A nanobody against a Eubacteriales phosphoesterase

The starting design is a 116-residue nanobody (VHH) that rests its three CDR loops on strands and neighbouring loops of the target, a phosphoesterase from Eubacteriales. All structures and outcomes here are computed, and none has been tested experimentally.

Target sequence: MTLLVLSDSHGRVDRISRACELNKGARAILFLGDGLSDLGRAELCGIPVVAVRGNCDFDSSAGASNARYEHIERVGEYNILLTHGHLLGVKEGRSRAVLRAAQLGADILLYGHTHEPEESYIAAGTDVGGVILDKPLRVFNPGSIGRPRGRGASFGVITIRGRDILLSHGEL

Starting binder: QVQLQESGGGLVQPGGSLRLSCAASGDISKFYLLGWYRQSPGKQRELVATINYVVGAKHVYSVKGRFTISRENAKNAWYLQMNSLKPEDTGVYYCHAARLFEDDSWGQGTQVTVSS

Folding the sequences together gives this model.
Amino acid sequence: MTLLVLSDSHGRVDRISRACELNKGARAILFLGDGLSDLGRAELCGIPVVAVRGNCDFDSSAGASNARYEHIERVGEYNILLTHGHLLGVKEGRSRAVLRAAQLGADILLYGHTHEPEESYIAAGTDVGGVILDKPLRVFNPGSIGRPRGRGASFGVITIRGRDILLSHGEL
Amino acid sequence: QVQLQESGGGLVQPGGSLRLSCAASGDISKFYLLGWYRQSPGKQRELVATINYVVGAKHVYSVKGRFTISRENAKNAWYLQMNSLKPEDTGVYYCHAARLFEDDSWGQGTQVTVSS
């Protein structure tokens, strides 16, 4: 199965629609914030969406007052933590976000806010801020679909096949 | 498992209004989709309206402009305001809540009867 990961659209409704068009087979869109109103206007190709609230998703934005800042989705045997990351200070480094993911028993941490794509792996047994991981943690940032930094617009793709998982970036 | 309970059904004349409520026993913010379905006698259960907290409400064509789905996270509840009711709206109305990868939750239903 395939999940589409989007973040930080910042008014680029067209880029959300394009990413969905390229990924029509996705089981869900995981949206990491800073563009909740753009989701309401985009063509999602019938793909279900789960979203978290970012720092630019003000109460006056469509749907923002109903969105949580943090969400855990269980997909097969994987716990996926969605956060925009602004409340966890991800622009200063990911250590607080990694610690939060460890405390919640996440297998995958998805975060945005920095507009910089990331894919990394933290092995079981690693000390992350006083917590020893009892299982690996994958850390992933899809980059910004709307306002990329230093690279083109990007999104994430999660592929899950039984016990195999692949995290990758796509570009527009 | 979150339990769902409908209320607000009843008997109403054509052109009248009813407001259905769905009360949940737990946190509804974990559902990506909340909805209302209806079932007329001898027919399959059909979608009436859905609401996602970000992309908003969607209504099937036959009720668009007459029915409005809304949600109230603080009360763990959602609603169907039904205006300009017609005899063809008669049926059992079910509230529904969906998660992406876990079982959906259903209410037990409330009867709506629009007398001609």

Numbering is sequential along each chain and follows no antibody scheme. In CDR1, Asp27 and Ser29 engage target Arg68, and Tyr32 lies against target Pro48. In CDR2, Asn52 and Tyr53 hydrogen-bond to the backbone of target Val49 and Ala51 respectively, while Val54 and Val55 cover a helix at target Leu36, Leu39 and Gly40. Framework Asn73 bonds to the backbone of target Asn66. In CDR3, Leu100 and Phe101 occupy a patch that includes target Met1, Arg27, Ala28, Glu73 and Val75.

Each mutant carries one or more swaps in the binder and is compared with the template, the best design up to that point.

(1) The p.Tyr53Asn mutant is predicted to bind less tightly than the template. Besides its hydrogen bond, Tyr53 packs against target Ala51, Asn66 and Ala67. With asparagine, the binder has no reliable placement, so its new contacts cannot be read. The smaller amide may be unable to cover the surface that the ring does. The template is unchanged.

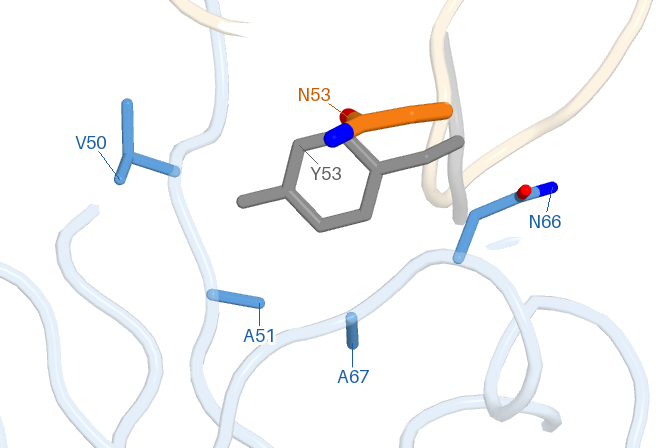
Binder swap p.Tyr53Asn near target Val50, Ala51, Asn66 and Ala67, with the old side chain gray, the new one orange and target residues blue. In every panel, a dashed line is a polar contact in that particular model; only those that persist from model to model count as bonds in the text.

(2) Applied to the template, p.Asn52Leu yields a looser predicted binder. Asn52 hydrogen-bonds to the backbone of target Val49. Leucine is similar in size but has no polar side-chain atoms, and the mutant does not dock convincingly. This suggests that the exposed backbone needs a polar partner. The swap is dropped.

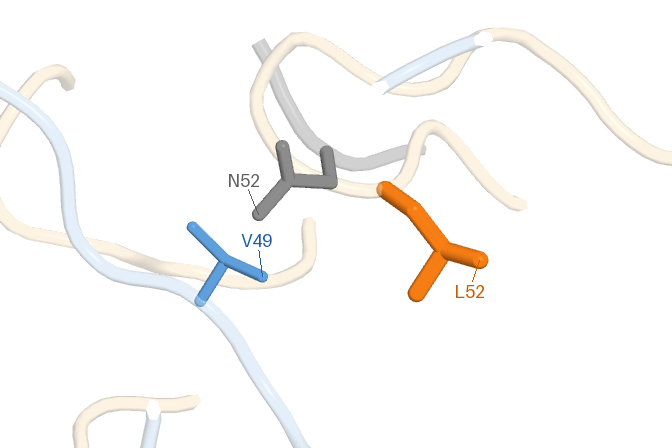
Binder swap p.Asn52Leu beside target Val49.

(3) With p.Tyr32Trp + p.Tyr53Met, the modelled binder appears to hold the target less tightly. The ring on target Pro48 becomes bulkier, and the ring on target Ala51, Asn66 and Ala67 becomes a flexible chain without a hydroxyl. No dependable pose emerges, and either swap could be responsible. Neither is kept.

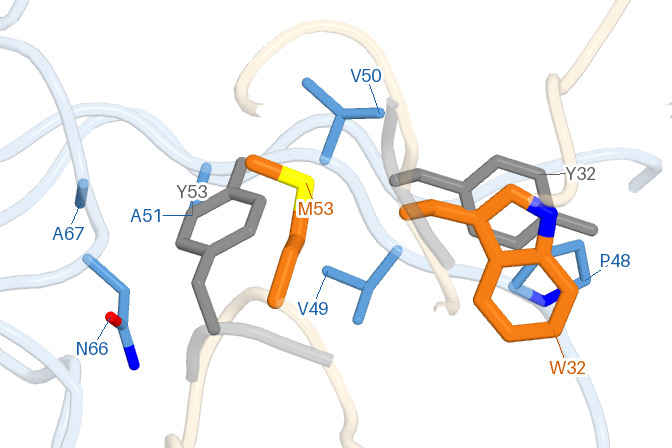
Binder swaps p.Tyr32Trp + p.Tyr53Met with target Pro48, Val49, Val50, Ala51, Asn66 and Ala67.

(4) For p.Phe101Gln, predicted affinity decreases relative to the template. Phe101, in CDR3, lies against target Met1, Arg27, Glu73 and Val75, whereas the glutamine mutant cannot be placed with confidence. Although the patch includes charged residues, their carbon stems join the methionine and valine in a surface that probably suits a hydrophobic ring better than an amide. Phe101 stays.

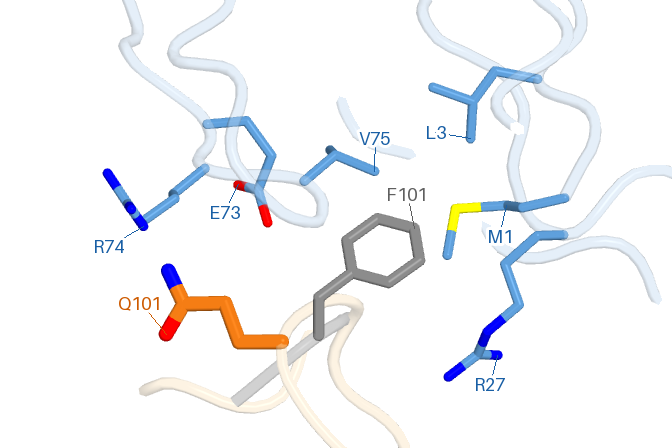
Binder swap p.Phe101Gln among target Met1, Leu3, Arg27, Glu73 and Val75.

(5) The p.Tyr53Ser mutant is expected to bind less tightly than the template. Serine retains a hydroxyl but lacks the ring that holds it out toward target Ala51 and packs on target Asn66 and Ala67. The docking is again uncertain. Together with the asparagine result, this suggests that a small polar group is insufficient here. Tyr53 stays.

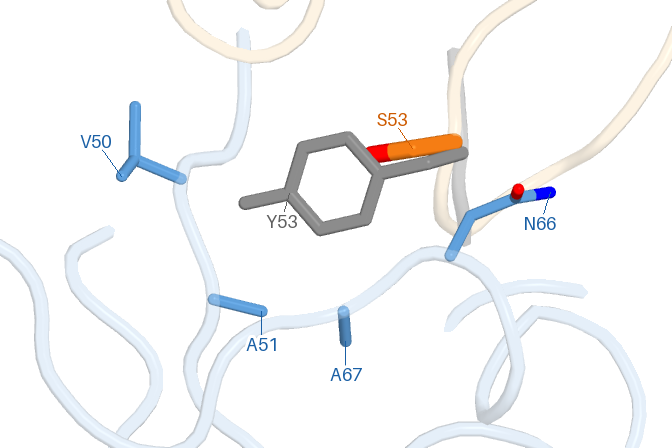
Binder swap p.Tyr53Ser near target Val50, Ala51, Asn66 and Ala67.

(6) Introducing p.Asn52Gln yields a much tighter predicted binder. Glutamine keeps the hydrogen bond to the backbone of target Val49, adds one to that of target Ile47, and packs against target Pro48 and Val49. Its extra methylene plausibly gives the amide the reach to span this stretch, while preserving the polarity that leucine lacks.

The whole binder also shifts. Tyr32 gains packing on target Val50 and a hydrogen bond to target Glu73, and binder Leu33 settles on target Pro48, while binder Asp27 and Ser29 release target Arg68. The gain may therefore reflect the new pose as well as the local bonds. This mutant becomes the template.

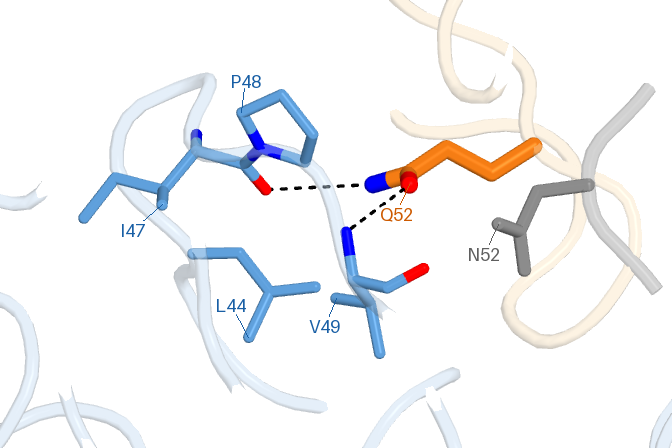
Binder swap p.Asn52Gln with target Leu44, Ile47, Pro48 and Val49.

(7) With p.Leu33Tyr + p.Ala98Tyr, the modelled binder appears to hold the target far less tightly. Leu33 in CDR1 packs on target Pro48, which Ala98 in CDR3 only grazes. With tyrosine at both positions, no trustworthy pose is found. Crowding around the proline is a plausible cause, though the swaps are not tested separately. Both are discarded.

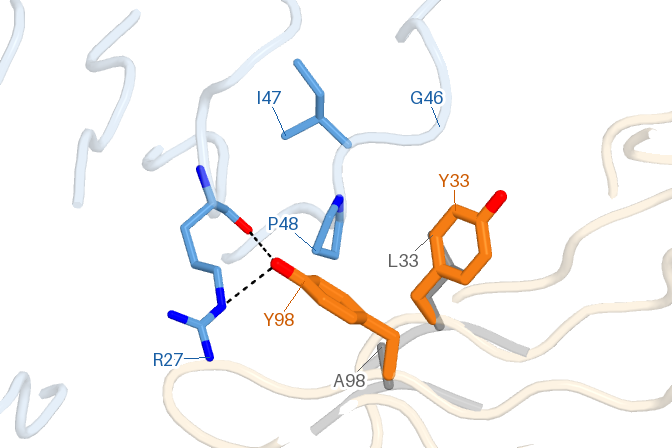
Binder swaps p.Leu33Tyr + p.Ala98Tyr with target Arg27, Gly46, Ile47 and Pro48.

(8) For p.Tyr53Trp + p.Arg99Tyr, predicted affinity roughly matches that of the template. In the current pose, Tyr53 packs only on target Asn66. Tryptophan keeps that contact and adds hydrogen bonding to the same residue, without evident net benefit. Binder position 99 bonds to target Arg27 through its own backbone, which tyrosine does as arginine did. Both sites seem tolerant, unless opposing effects cancel. The template is retained.

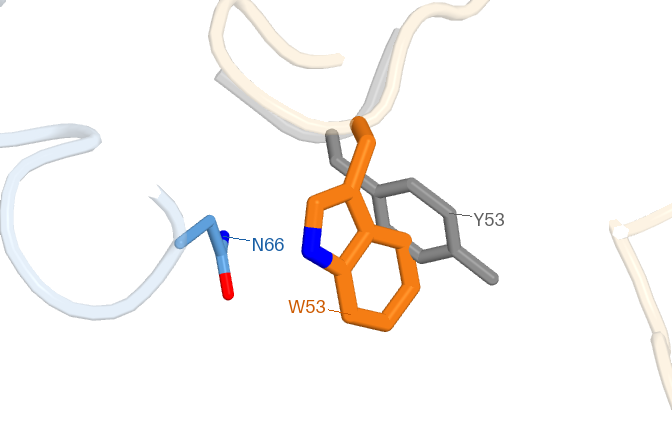
Binder swap p.Tyr53Trp beside target Asn66.

(9) The p.Lys58Gln + p.Arg99Lys mutant is predicted to bind far more tightly than the template. Lys58, in CDR2, hydrogen-bonds to the backbone of target Gly40 and Ala42 and packs on target Leu44. Glutamine preserves all of this and also bonds to the backbone of target Leu39. A neutral amide may suit this helix end because it can both donate and accept hydrogen bonds, and costs less to bury than a charge.

Lys99 keeps the backbone bond to target Arg27. The visible change is thus at position 58, but the gain can be assigned only to the pair. Both swaps enter the template.

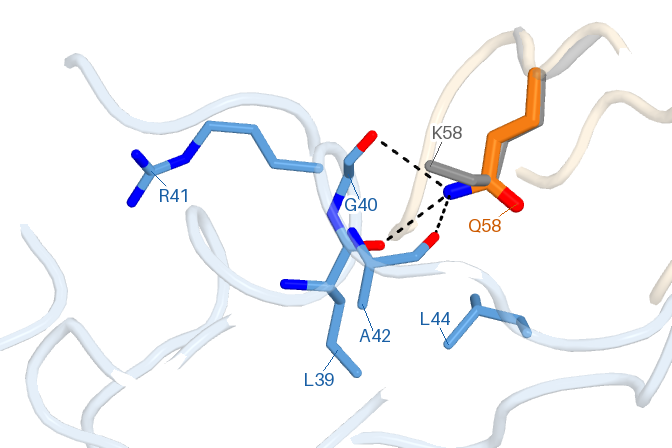
Binder swap p.Lys58Gln with target Leu39, Gly40, Arg41, Ala42 and Leu44.

(10) Applied to the template, p.Leu100Val yields a tighter predicted binder. Leu100 packs on target Ala28, Pro48 and Val50. The shorter valine keeps target Ala28, trades the others for target Glu73, and makes a backbone hydrogen bond to target Arg27.

Its neighbours adjust as well. Binder Tyr32 gains a hydrogen bond to target His71 and packing on target Glu73, while binder Phe101 leaves target Leu3, Arg27 and Glu73 and meets target Gly76. A compact side chain may let CDR1 and CDR3 seat better together. Val100 is carried forward.

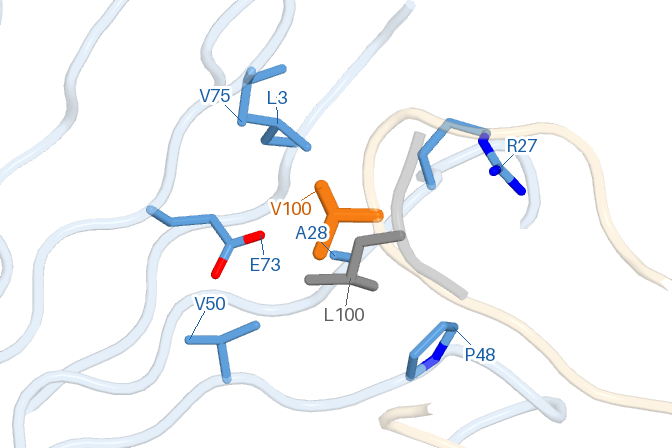
Binder swap p.Leu100Val among target Arg27, Ala28, Pro48, Val50 and Glu73.

(11) With p.Val54Trp + p.Val100Tyr, the modelled binder appears to hold the target much less tightly. Val54 packs on target Ala51 and Asn66. Tryptophan instead spreads over target Leu39, Val49, Ala51 and Ala67, with a backbone-to-backbone bond to target Gly40. Tyr100 abandons the site at target Arg27, Ala28 and Glu73 for target Ala51, Ala67, Arg68 and His71.

Binder Tyr32 loses its bond to target His71 and its packing on target Glu73, and binder Leu33 leaves target Gly46. The large rings seem to make new contacts by displacing better ones, although their separate effects are unknown. Both valines stay.

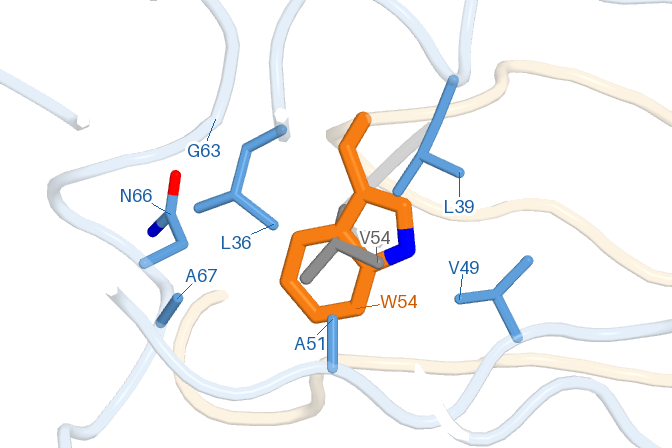
Binder swap p.Val54Trp among target Leu36, Leu39, Val49, Ala51, Asn66 and Ala67.

(12) For p.Tyr32Asn + p.Val100Leu, predicted affinity falls relative to the template. Tyr32 packs on target Val50 and Glu73 and hydrogen-bonds to target His71 and Glu73, whereas asparagine merely brushes target Pro48 and Val50. Leu100 returns to its earlier contacts and gives up the backbone bond to target Arg27. Binder Phe101 moves from target Gly76 back to target Glu73. Either swap could contribute, and neither is kept.

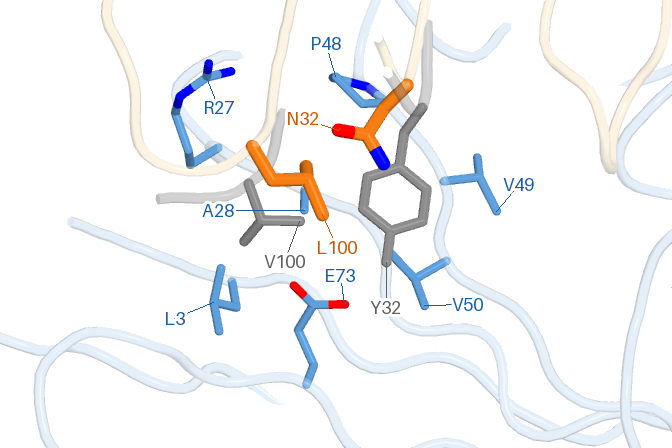
Binder swaps p.Tyr32Asn + p.Val100Leu with target Arg27, Ala28, Pro48, Val50 and Glu73.

(13) The p.Gln58Thr mutant is expected to bind less tightly than the template. Threonine makes only glancing contact with target Gly40, losing the backbone bonds to target Leu39, Gly40 and Ala42 and the packing on target Leu44. Lysine and glutamine both reach this site, so threonine is probably too short despite being polar. Gln58 stays.

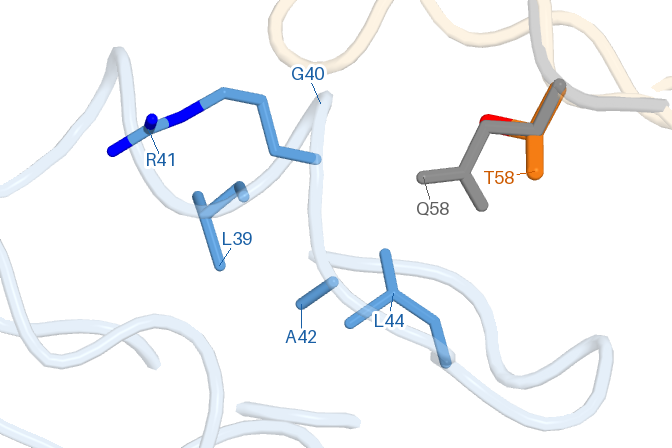
Binder swap p.Gln58Thr with target Leu39, Gly40, Arg41, Ala42 and Leu44.

(14) Introducing p.Asp104Gln yields a much looser predicted binder. Asp104, in CDR3, forms a salt bridge with target Arg27, while the neutral glutamine finds no lasting contact. The backbone bonds from binder Val100 and Glu102 to the same arginine also disappear. The negative charge may hold the arginine where the loop can wrap around it. The swap is dropped.

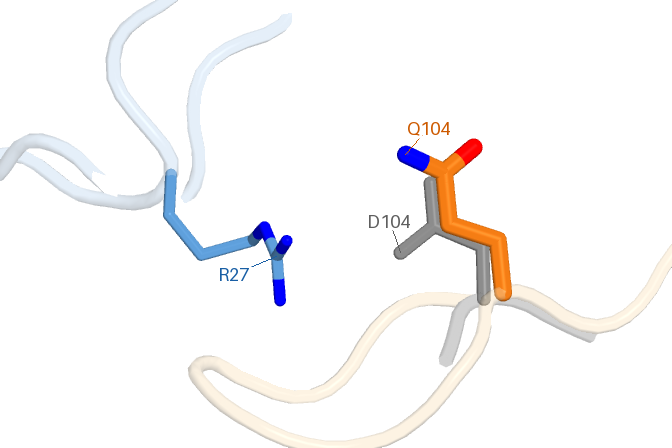
Binder swap p.Asp104Gln beside target Arg27.

(15) With p.Tyr32Asn alone, the modelled binder appears to hold the target less tightly. Asparagine only skims target Pro48, Val49 and Val50, and the bonds to target His71 and Glu73 are gone. Binder Val100 loses its contacts with target Arg27 and Glu73, and binder Phe101 slides from target Gly76 to target Leu3, Arg27 and Glu73. This isolates a swap from mutant 12 and suggests that the tyrosine both reaches the target and helps position CDR3. Tyr32 stays.

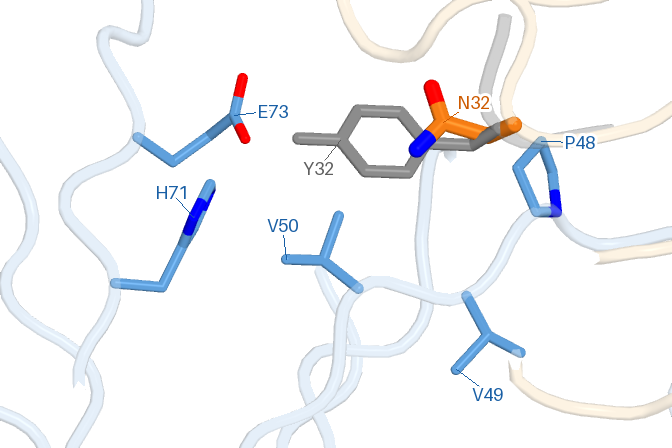
Binder swap p.Tyr32Asn with target Pro48, Val49, Val50, His71 and Glu73.

(16) For the reversion p.Gln52Asn, predicted affinity decreases relative to the template. Asparagine still bonds to the backbone of target Ile47 and packs on target Val49, but loses the bond to the latter and the packing on target Pro48. Binder Val54 leaves target Asn66, and binder Val55 exchanges target Leu44 and Val49 for target Gly40. As in mutant 6, the longer amide seems to seat CDR2 better. Gln52 stays.

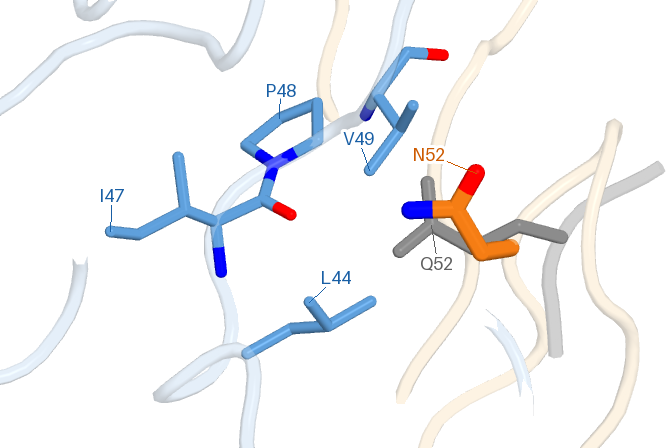
Binder swap p.Gln52Asn with target Leu44, Ile47, Pro48 and Val49.

(17) The p.Asp104Val mutant is predicted to bind far less tightly than the template. Valine cannot form the salt bridge to target Arg27 and has no stable contact with the target. Since a polar and a hydrophobic replacement both carry a large penalty, the lost charge is the likeliest common cause. Asp104 stays.

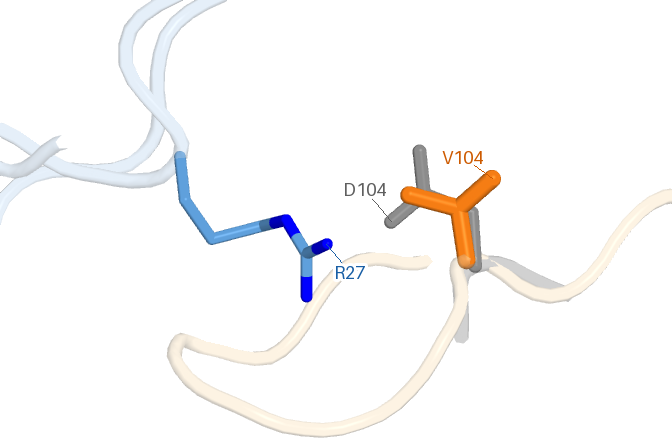
Binder swap p.Asp104Val beside target Arg27.

The best design overall is mutant 10, which differs from the start by p.Asn52Gln + p.Lys58Gln + p.Arg99Lys + p.Leu100Val. It is predicted to bind far more tightly than the starting design, and its interface is modelled with confidence.

Final binder: QVQLQESGGGLVQPGGSLRLSCAASGDISKFYLLGWYRQSPGKQRELVATIQYVVGAQHVYSVKGRFTISRENAKNAWYLQMNSLKPEDTGVYYCHAAKVFEDDSWGQGTQVTVSS

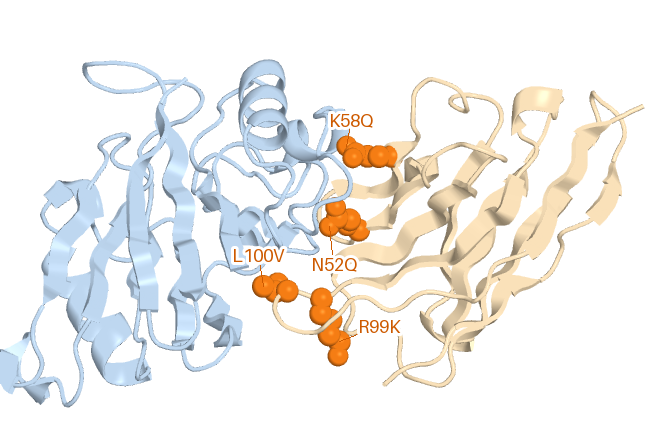
The whole final complex, with the target pale blue, the binder pale orange and the side chains that differ from the start as orange spheres.

Against this target, the predictions favor long polar side chains in CDR2 that reach exposed backbone: binder Gln52 for target Ile47 and Val49, and binder Gln58 for target Leu39, Gly40 and Ala42. They favor an acid at binder position 104 to pair with target Arg27, which the CDR3 backbone also engages. Tyrosine suits binder position 32, combining packing with bonds to target His71 and Glu73. Compact valine suits binder position 100, beside a hydrophobic ring at 101 that covers target Met1 and Val75. Binder position 53 appears to prefer an aromatic residue near target Asn66, while 99 contacts the target through its backbone and seems less constrained.

The predictions disfavor neutralizing binder position 104, shortening 32, 52, 53 or 58, placing leucine at 52, and putting an amide at 101. Large rings at binder positions 33 and 98, or at 54 and 100, are also disfavored, although that evidence comes only from paired swaps.